The starting design is a 65-residue minibinder that lays its first and third helices against a mostly helical patch of its target, a DUF4364 family protein from a Clostridiaceae bacterium. All structures and outcomes here are computed predictions, untested by experiment.

Target: MAESDITNAKLIILYIIKAFPGIPISELTEHALSSLYMDYFSFVQALEELKRDRLVMRSVRKNEHHLDGMKKPIERCDVTPEGEAVLSFLIPKMPAGIRSYLTAATSSRRAEAKKASFVTADDSLEADGTYRVRLTLSDGIRQIAKLDLHAPDEKTANTMCQRWKTSTTDLYGNLIRSLSDLTKEDDPPEV

Starting design: SFDGASPEVKELIRKIMDAFDDFMKTGDASYLLALIEQLENLSDDPEVKKFIKLMYLLIKLYQGN

Predicted structure:
């Protein structure tokens, strides 16, 4: 039988999810399309058939505070025990070009996924005399936060940048709590 | 592994593996399915049942049903 495009798409998707347990669907999409072995419609069909046949599953993590761009919990994919059995049987039967590509692509991505969080902060003087402050947090896979604020003076801007760099996790957690807890008074201002 | 399986079961599993490779090339599952049915009738071993389930999942994956 000639290998069908949709069957190849399913194998590639299974391989990527196995290599990156819990991969967000947005990142799975980017990986799958970057392979150039499937288009968007083939990806959607293959993923839906894998889910229908219970070879992959979607979930959200209960303790994860990170949200997608639509302010919804991040849907993540994992391979089921049945999906692992199918993949393990088919890996040695994959066309060599596909297998070589996937091995190279996922080996580099696995190493990158272990990187520590990436924190940046900078300020700049604007034409109106205020200071623009840009603060970011990423985990090497996606940008978790991006804040673009104005500060009234240089001392305030510098303080914001230094505190972001040294207290990032606490500040991000406080921001999320403040924006998401409707029953709680705001925390007192910090100096 | 089917180390505890009878020689007849082991031989049929080998034939099924070869028939699956042919199915991948031809798209015709009729011989493979006949061998799977023979295996179902020959053994009630839970490990053989897992293998049969895997074969059905693989056929479904390739045929899109």
């Amino acid at each position: 039988m000639a290998e069908s495009d949709i069957t190849n798409a399913k194998l590639i998707i299974l391989y990527i999810i196995k290599a990156f347990p819990g991969i967000p669907i947005s990142e799975l999409t980017e990986h799958a399309l970057s392979s150039l072995y499937m288009d968007y419609f083939s990806f959607v069909q293959a993923l839906e058939e894998l889910k229908r046949d219970r070879l992959v599953m979607r979930s959200v993590r209960k303790n994860e505070h990170h949200l997608d761009g639509m302010k919804k919990p991040i849907e993540r994919c994992d391979v089921t025990p049945e999906g692992e059995a199918v993949l393990s049987f088919l890996i040695p039967k994959m066309p060599a070009g596909i297998r070589s590509y996937l091995t190279a692509a996922t080996s580099s991505r696995r190493a990158e996924a272990k990187k520590a969080s990436f924190v940046t902060a900078d300020d700049s003087l604007e034409a109106d005399g205020t200071y623009r402050v840009r603060l970011t947090l990423s985990d090497g896979i996606r940008q978790i936060a991006k804040l673009d604020l104005h500060a009234p003076d240089e001392k305030t801007a510098n303080t914001m940048c230094q505190r972001w760099k040294t207290s990032t996790t606490d500040l991000y957690g406080n921001l999320i709590r403040s924006l998401s807890d409707l029953t709680k008074e705001d925390d007192p201002p910090e100096v | 592994s089917f180390d505890g399986a009878s020689p007849e079961v082991k031989e049929l599993i080998r034939k099924i593996m070869d028939a699956f490779d042919d199915f991948m090339k031809t798209g015709d599952a009729s011989y493979l399915l006949a061998l799977i049915e023979q295996l179902e009738n020959l053994s009630d071993d839970p490990e053989v049942k897992k293998f049969i389930k895997l074969m059905y999942l693989l056929i479904k994956l390739y045929q899109g049903n």

The binder's M17, F20, L54, M55, L57 and L58 cover a hydrophobic surface formed by the target's A85, V86, F89 and L90. Around it, binder D21, K53 and K60 form salt bridges with target K93, E82 and D53, respectively. Binder K25, L61 and Y62 meet the target near its N-terminus.

Binder D21, in the first helix, pairs with target K93. What happens with D21→Q, which replaces the acid with a neutral amide?

Result: Computed binding goes down. Q21 only grazes K93, and binder F20 loses its packing against target L90 and K93. That disturbance next door may matter more than the missing charge.

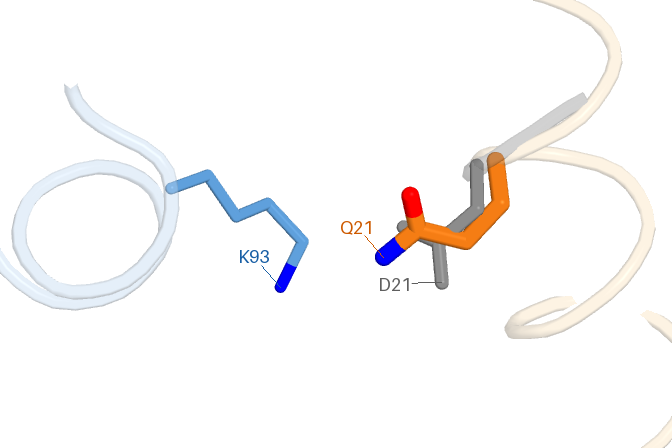
D21→Q beside target K93, with the old side chain in gray, the new one in orange and the target in blue. Each close-up shows one of several predicted models, with close polar atoms joined by dashes; a bond that most other predictions lack is treated as absent in the text.

In the third helix, binder L58 rests on target V86, F89 and L90, while K60 pairs with target D53. How does L58→V/K60→R fare?

Result: Predicted affinity is higher, and this variant becomes the running best. The smaller valine touches the same hydrophobic residues, and arginine keeps the salt bridge. The contacts do not explain the gain, and neither edit can be credited alone.

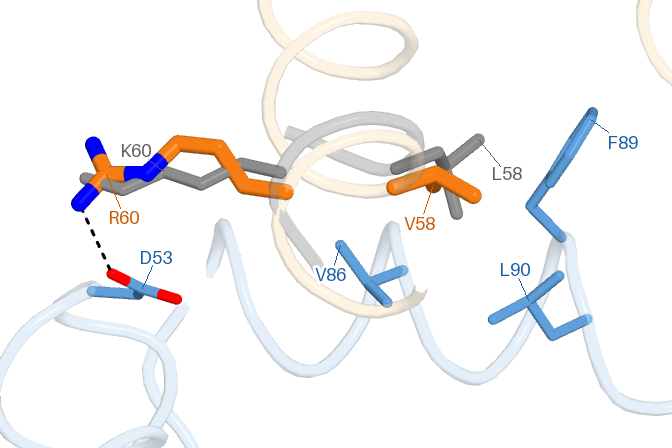
L58→V/K60→R with target D53, V86, F89 and L90.

Binder F20 lies against target F89, L90 and K93. What does a smaller, more polar ring do in F20→H?

Result: The variant ranks worse than the running best. Histidine still meets F89 and K93 but loses L90, which suggests that phenylalanine covers this nonpolar surface better.

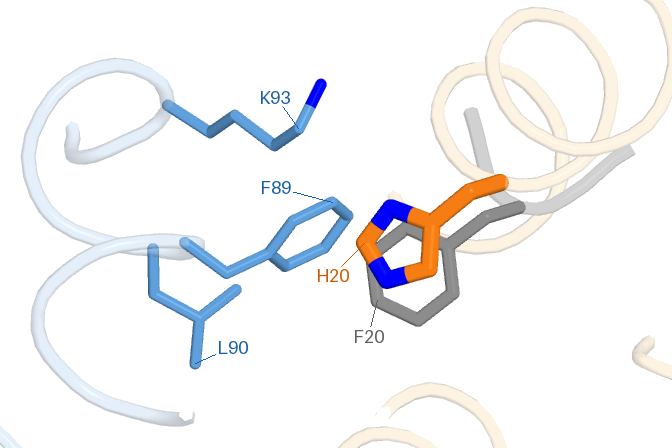
F20→H with target F89, L90 and K93.

Binder L54 sits in the third helix, against target A85, V86 and F89. What follows from L54→W?

Result: Computed binding goes down sharply. The binder cannot be placed on the target with confidence, so there are no new contacts to interpret. The bulky indole may simply not fit where leucine does.

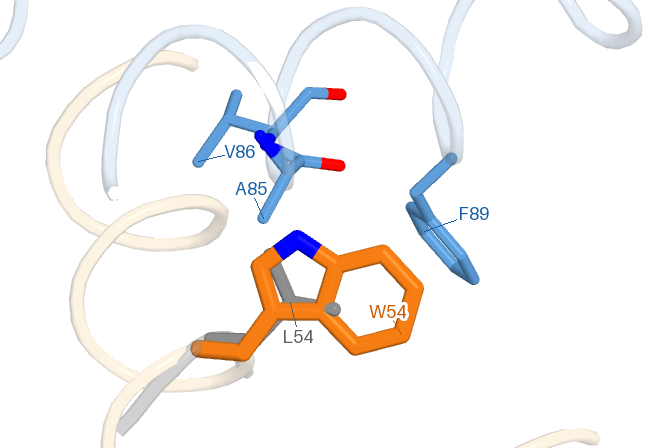
L54→W with target A85, V86 and F89.

D21→E/L54→Y lengthens the binder acid that pairs with target K93 and swaps the leucine on target A85, V86 and F89 for an aromatic residue. How does it compare?

Result: It is a far poorer predicted binder. E21 keeps the salt bridge, whereas Y54 retains only A85. Lost hydrophobic packing is the likelier cause, although the two edits are not separated.

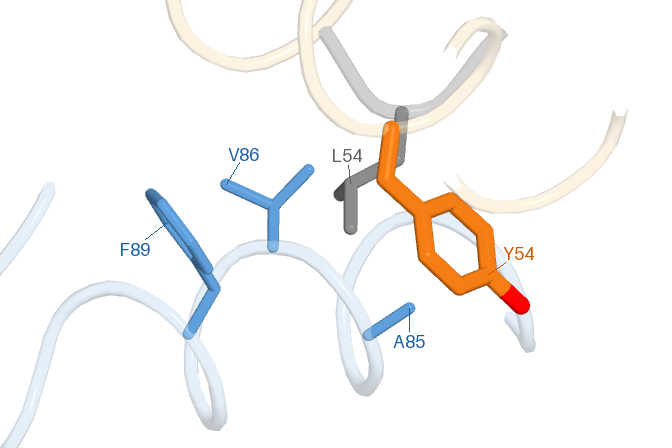
L54→Y with target A85, V86 and F89.

Binder K53 forms a salt bridge with target E82, and one turn along, L57 touches target L55, E82 and V86. What is the effect of K53→N/L57→Y?

Result: Predicted affinity is lower. N53 makes no lasting contact with the target, and Y57 keeps L55 and E82 but loses V86. Either the lost charge pair or the reduced packing could be responsible.

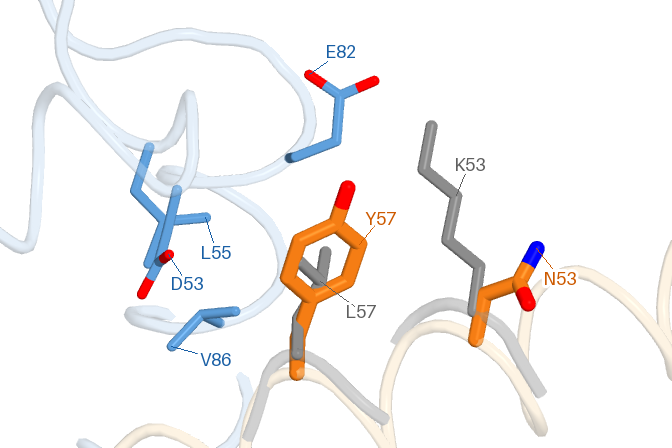
K53→N/L57→Y with target D53, L55, E82 and V86.

Binder D21 still pairs with target K93 in the running best. Where does D21→Y leave the design?

Result: It ranks about the same, and the edit is not kept. Tyrosine finds no stable partner on the target, so this salt bridge appears dispensable. The drop with glutamine therefore probably reflects something beyond charge, such as the loosened packing of binder F20.

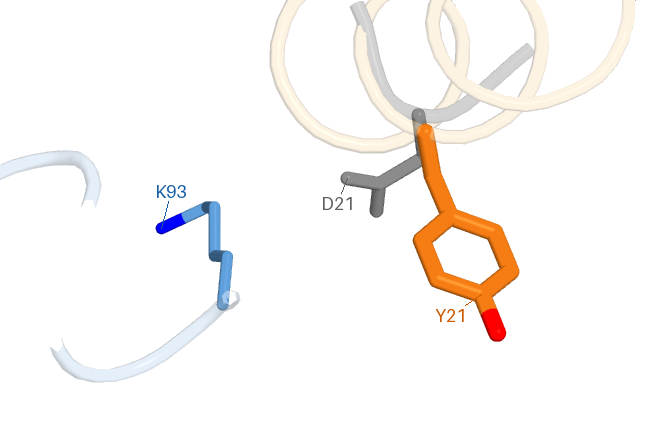
D21→Y with target K93.

What about L57→Y by itself, replacing the binder leucine that touches target L55, E82 and V86?

Result: The edit is predicted to weaken binding. Tyrosine keeps those neighbors, but the salt bridge from binder K53 to target E82 disappears, perhaps displaced by the larger ring. Both Y57 variants lack that bridge, and the tyrosine is enough to cause a drop without K53→N.

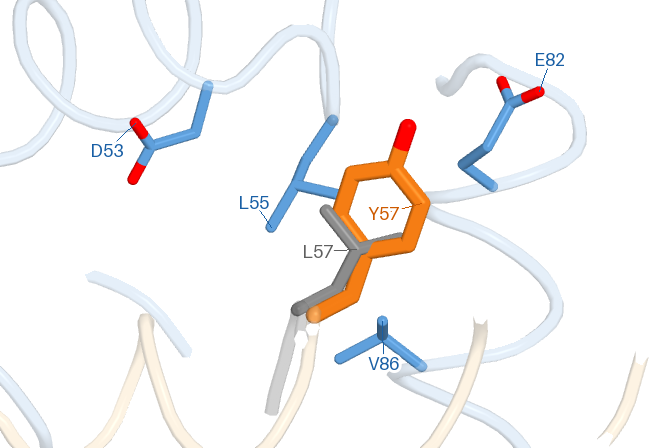
L57→Y with target D53, L55, E82 and V86.

L54→R puts a long, charged side chain where the binder's leucine meets target A85, V86 and F89. How does the design respond?

Result: It ranks far worse. Arginine reaches A85 and F89 but not V86. Holding a charge against a nonpolar surface probably adds to the cost of the poorer fit.

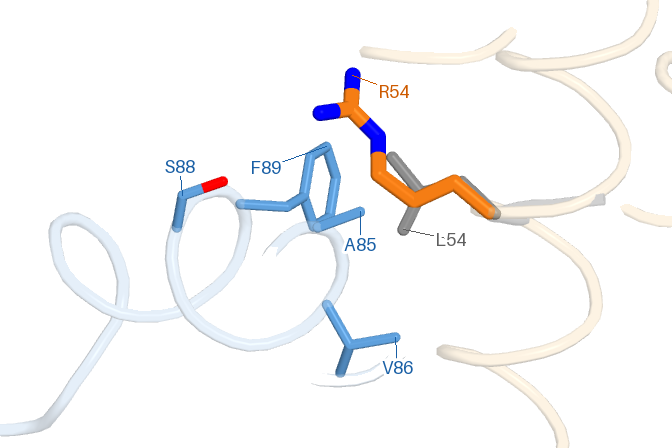
L54→R with target A85, V86, S88 and F89.

Binder M24, near the end of the first helix, leans on target K93. What comes of M24→R?

Result: Computed binding goes up, and R24 joins V58 and R60 in the running best. Arginine stays against K93 and gains both a salt bridge and a backbone-to-backbone hydrogen bond with target E3. Binder F23 now touches target A2, and binder Y62 reaches E3. This fuller engagement of the target's N-terminal loop seems to outweigh having a positive charge near K93.

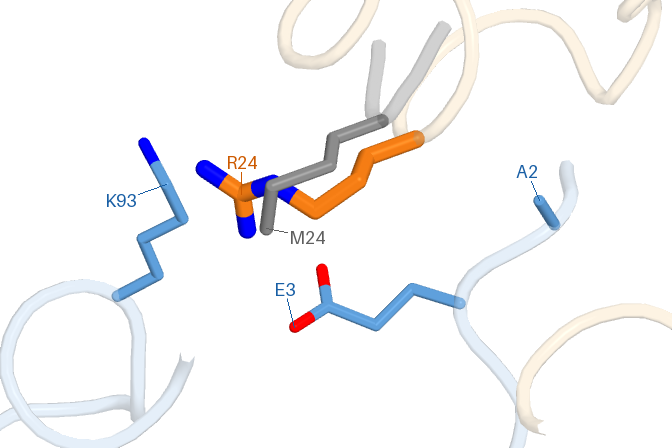
M24→R with target A2, E3 and K93.

What if the binder leucine on target A85, V86 and F89 becomes small and polar, through L54→S?

Result: Predicted affinity is much lower than for the running best. Serine merely brushes A85, probably leaving the hydrophobic patch poorly covered. A new hydrogen bond from binder R24 to the backbone of target K93 does not compensate, even with their like charges no longer close.

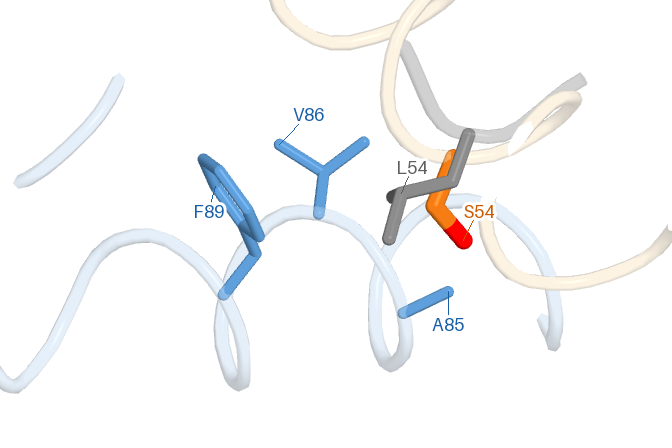
L54→S with target A85, V86 and F89.

Binder L61, late in the third helix, lies against target K10 and hydrogen bonds to it through the backbone. How does L61→F turn out?

Result: Computed binding is essentially unchanged, and the running best keeps leucine. Phenylalanine preserves the K10 interactions and adds target T7, L11, L14, L50, L55, V86 and L90. The contacts do not reveal why this wider reach brings no gain.

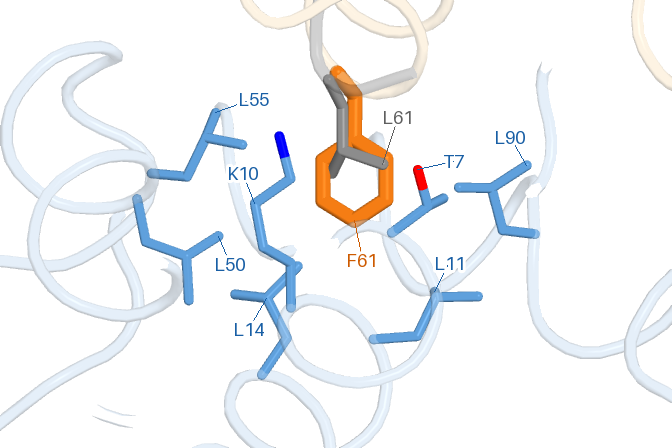
L61→F with target T7, K10, L11, L14, L50, L55 and L90.

In the running best, binder K25 at the end of the first helix makes only glancing contact with target M1. What does K25→V do?

Result: The variant ranks about level and is not carried forward. Valine likewise just skims M1, suggesting that this side chain contributes little to the interface.

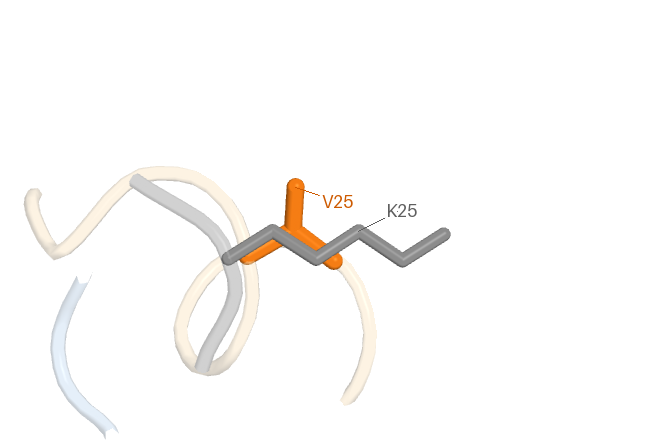
K25→V, with no target residue near enough to be drawn.

Binder R24 pairs with target E3 and lies beside the positive target K93. What happens when R24→E reverses its charge?

Result: The variant is a poorer predicted binder. Glutamate hardly contacts E3 or K93, binder F23 loses target A2, and binder Y62 loses A2 and E3. Repulsion from E3 plausibly loosens the hold on the loop, and no salt bridge to K93 forms in exchange.

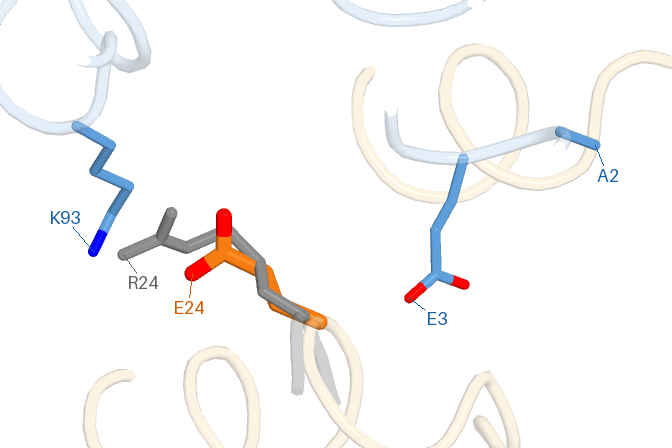
R24→E with target A2, E3 and K93.

Binder L54 covers target A85, V86 and F89, while L57 now rests on target E82 and V86. How does L54→V/L57→K rank?

Result: The pair is predicted to weaken binding. V54 reaches only A85, and K57 trades leucine's packing for a hydrogen bond to the backbone of target D53. Binder R24 also gains one to the backbone of target K93. These polar contacts apparently cannot replace the lost hydrophobic ones, though each edit's share is unknown.

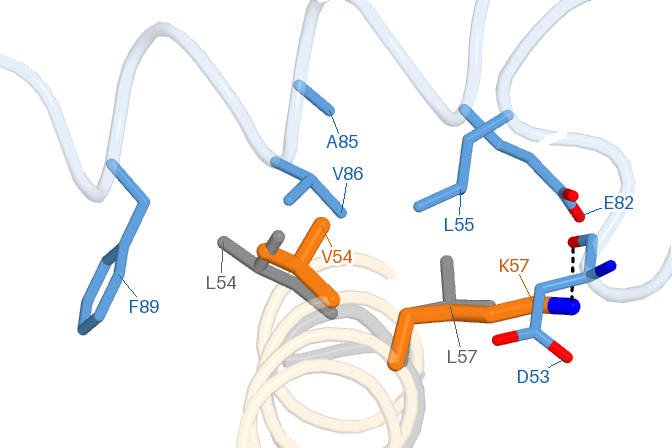
L54→V/L57→K with target D53, L55, E82, A85, V86 and F89.

The best design overall carries M24→R/L58→V/K60→R. It ranks better than the start, and its interface is predicted with confidence.

Final design: SFDGASPEVKELIRKIMDAFDDFRKTGDASYLLALIEQLENLSDDPEVKKFIKLMYLVIRLYQGN

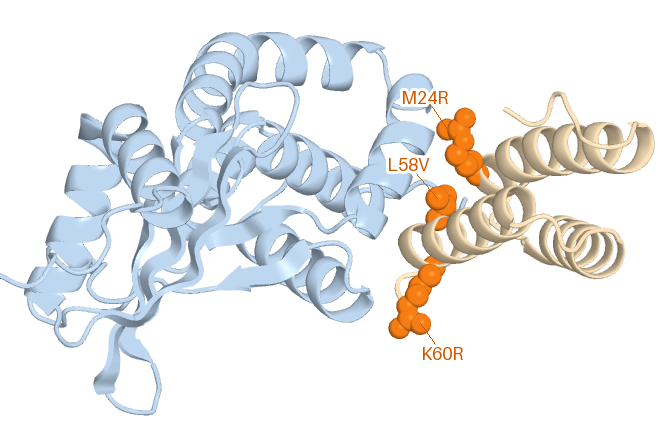
The final complex, with the target in pale blue, the binder in pale orange and the side chains that differ from the start as orange spheres.

For this target, the predictions favor well-fitted hydrophobic side chains over A85, V86, F89 and L90. Binder position 54 is the most sensitive of those tried and favors leucine: every variant with an aromatic, charged or smaller residue there ranks worse, usually by a wide margin. On the binder, phenylalanine is also preferred to histidine at 20, and leucine to tyrosine at 57, while valine suits 58, at least alongside R60.

Around this core, the predictions favor positive binder residues facing the target's acids: arginine at 24 for E3, lysine at 53 for E82 and arginine at 60 for D53, with the clearest evidence at 24. Binder positions 25 and 61 tolerate the edits tried without benefit, and 21 accepts tyrosine but not glutamine. The changes to avoid are an acid at 24 and edits that give up packing on the central hydrophobic patch, even when they bring new hydrogen bonds.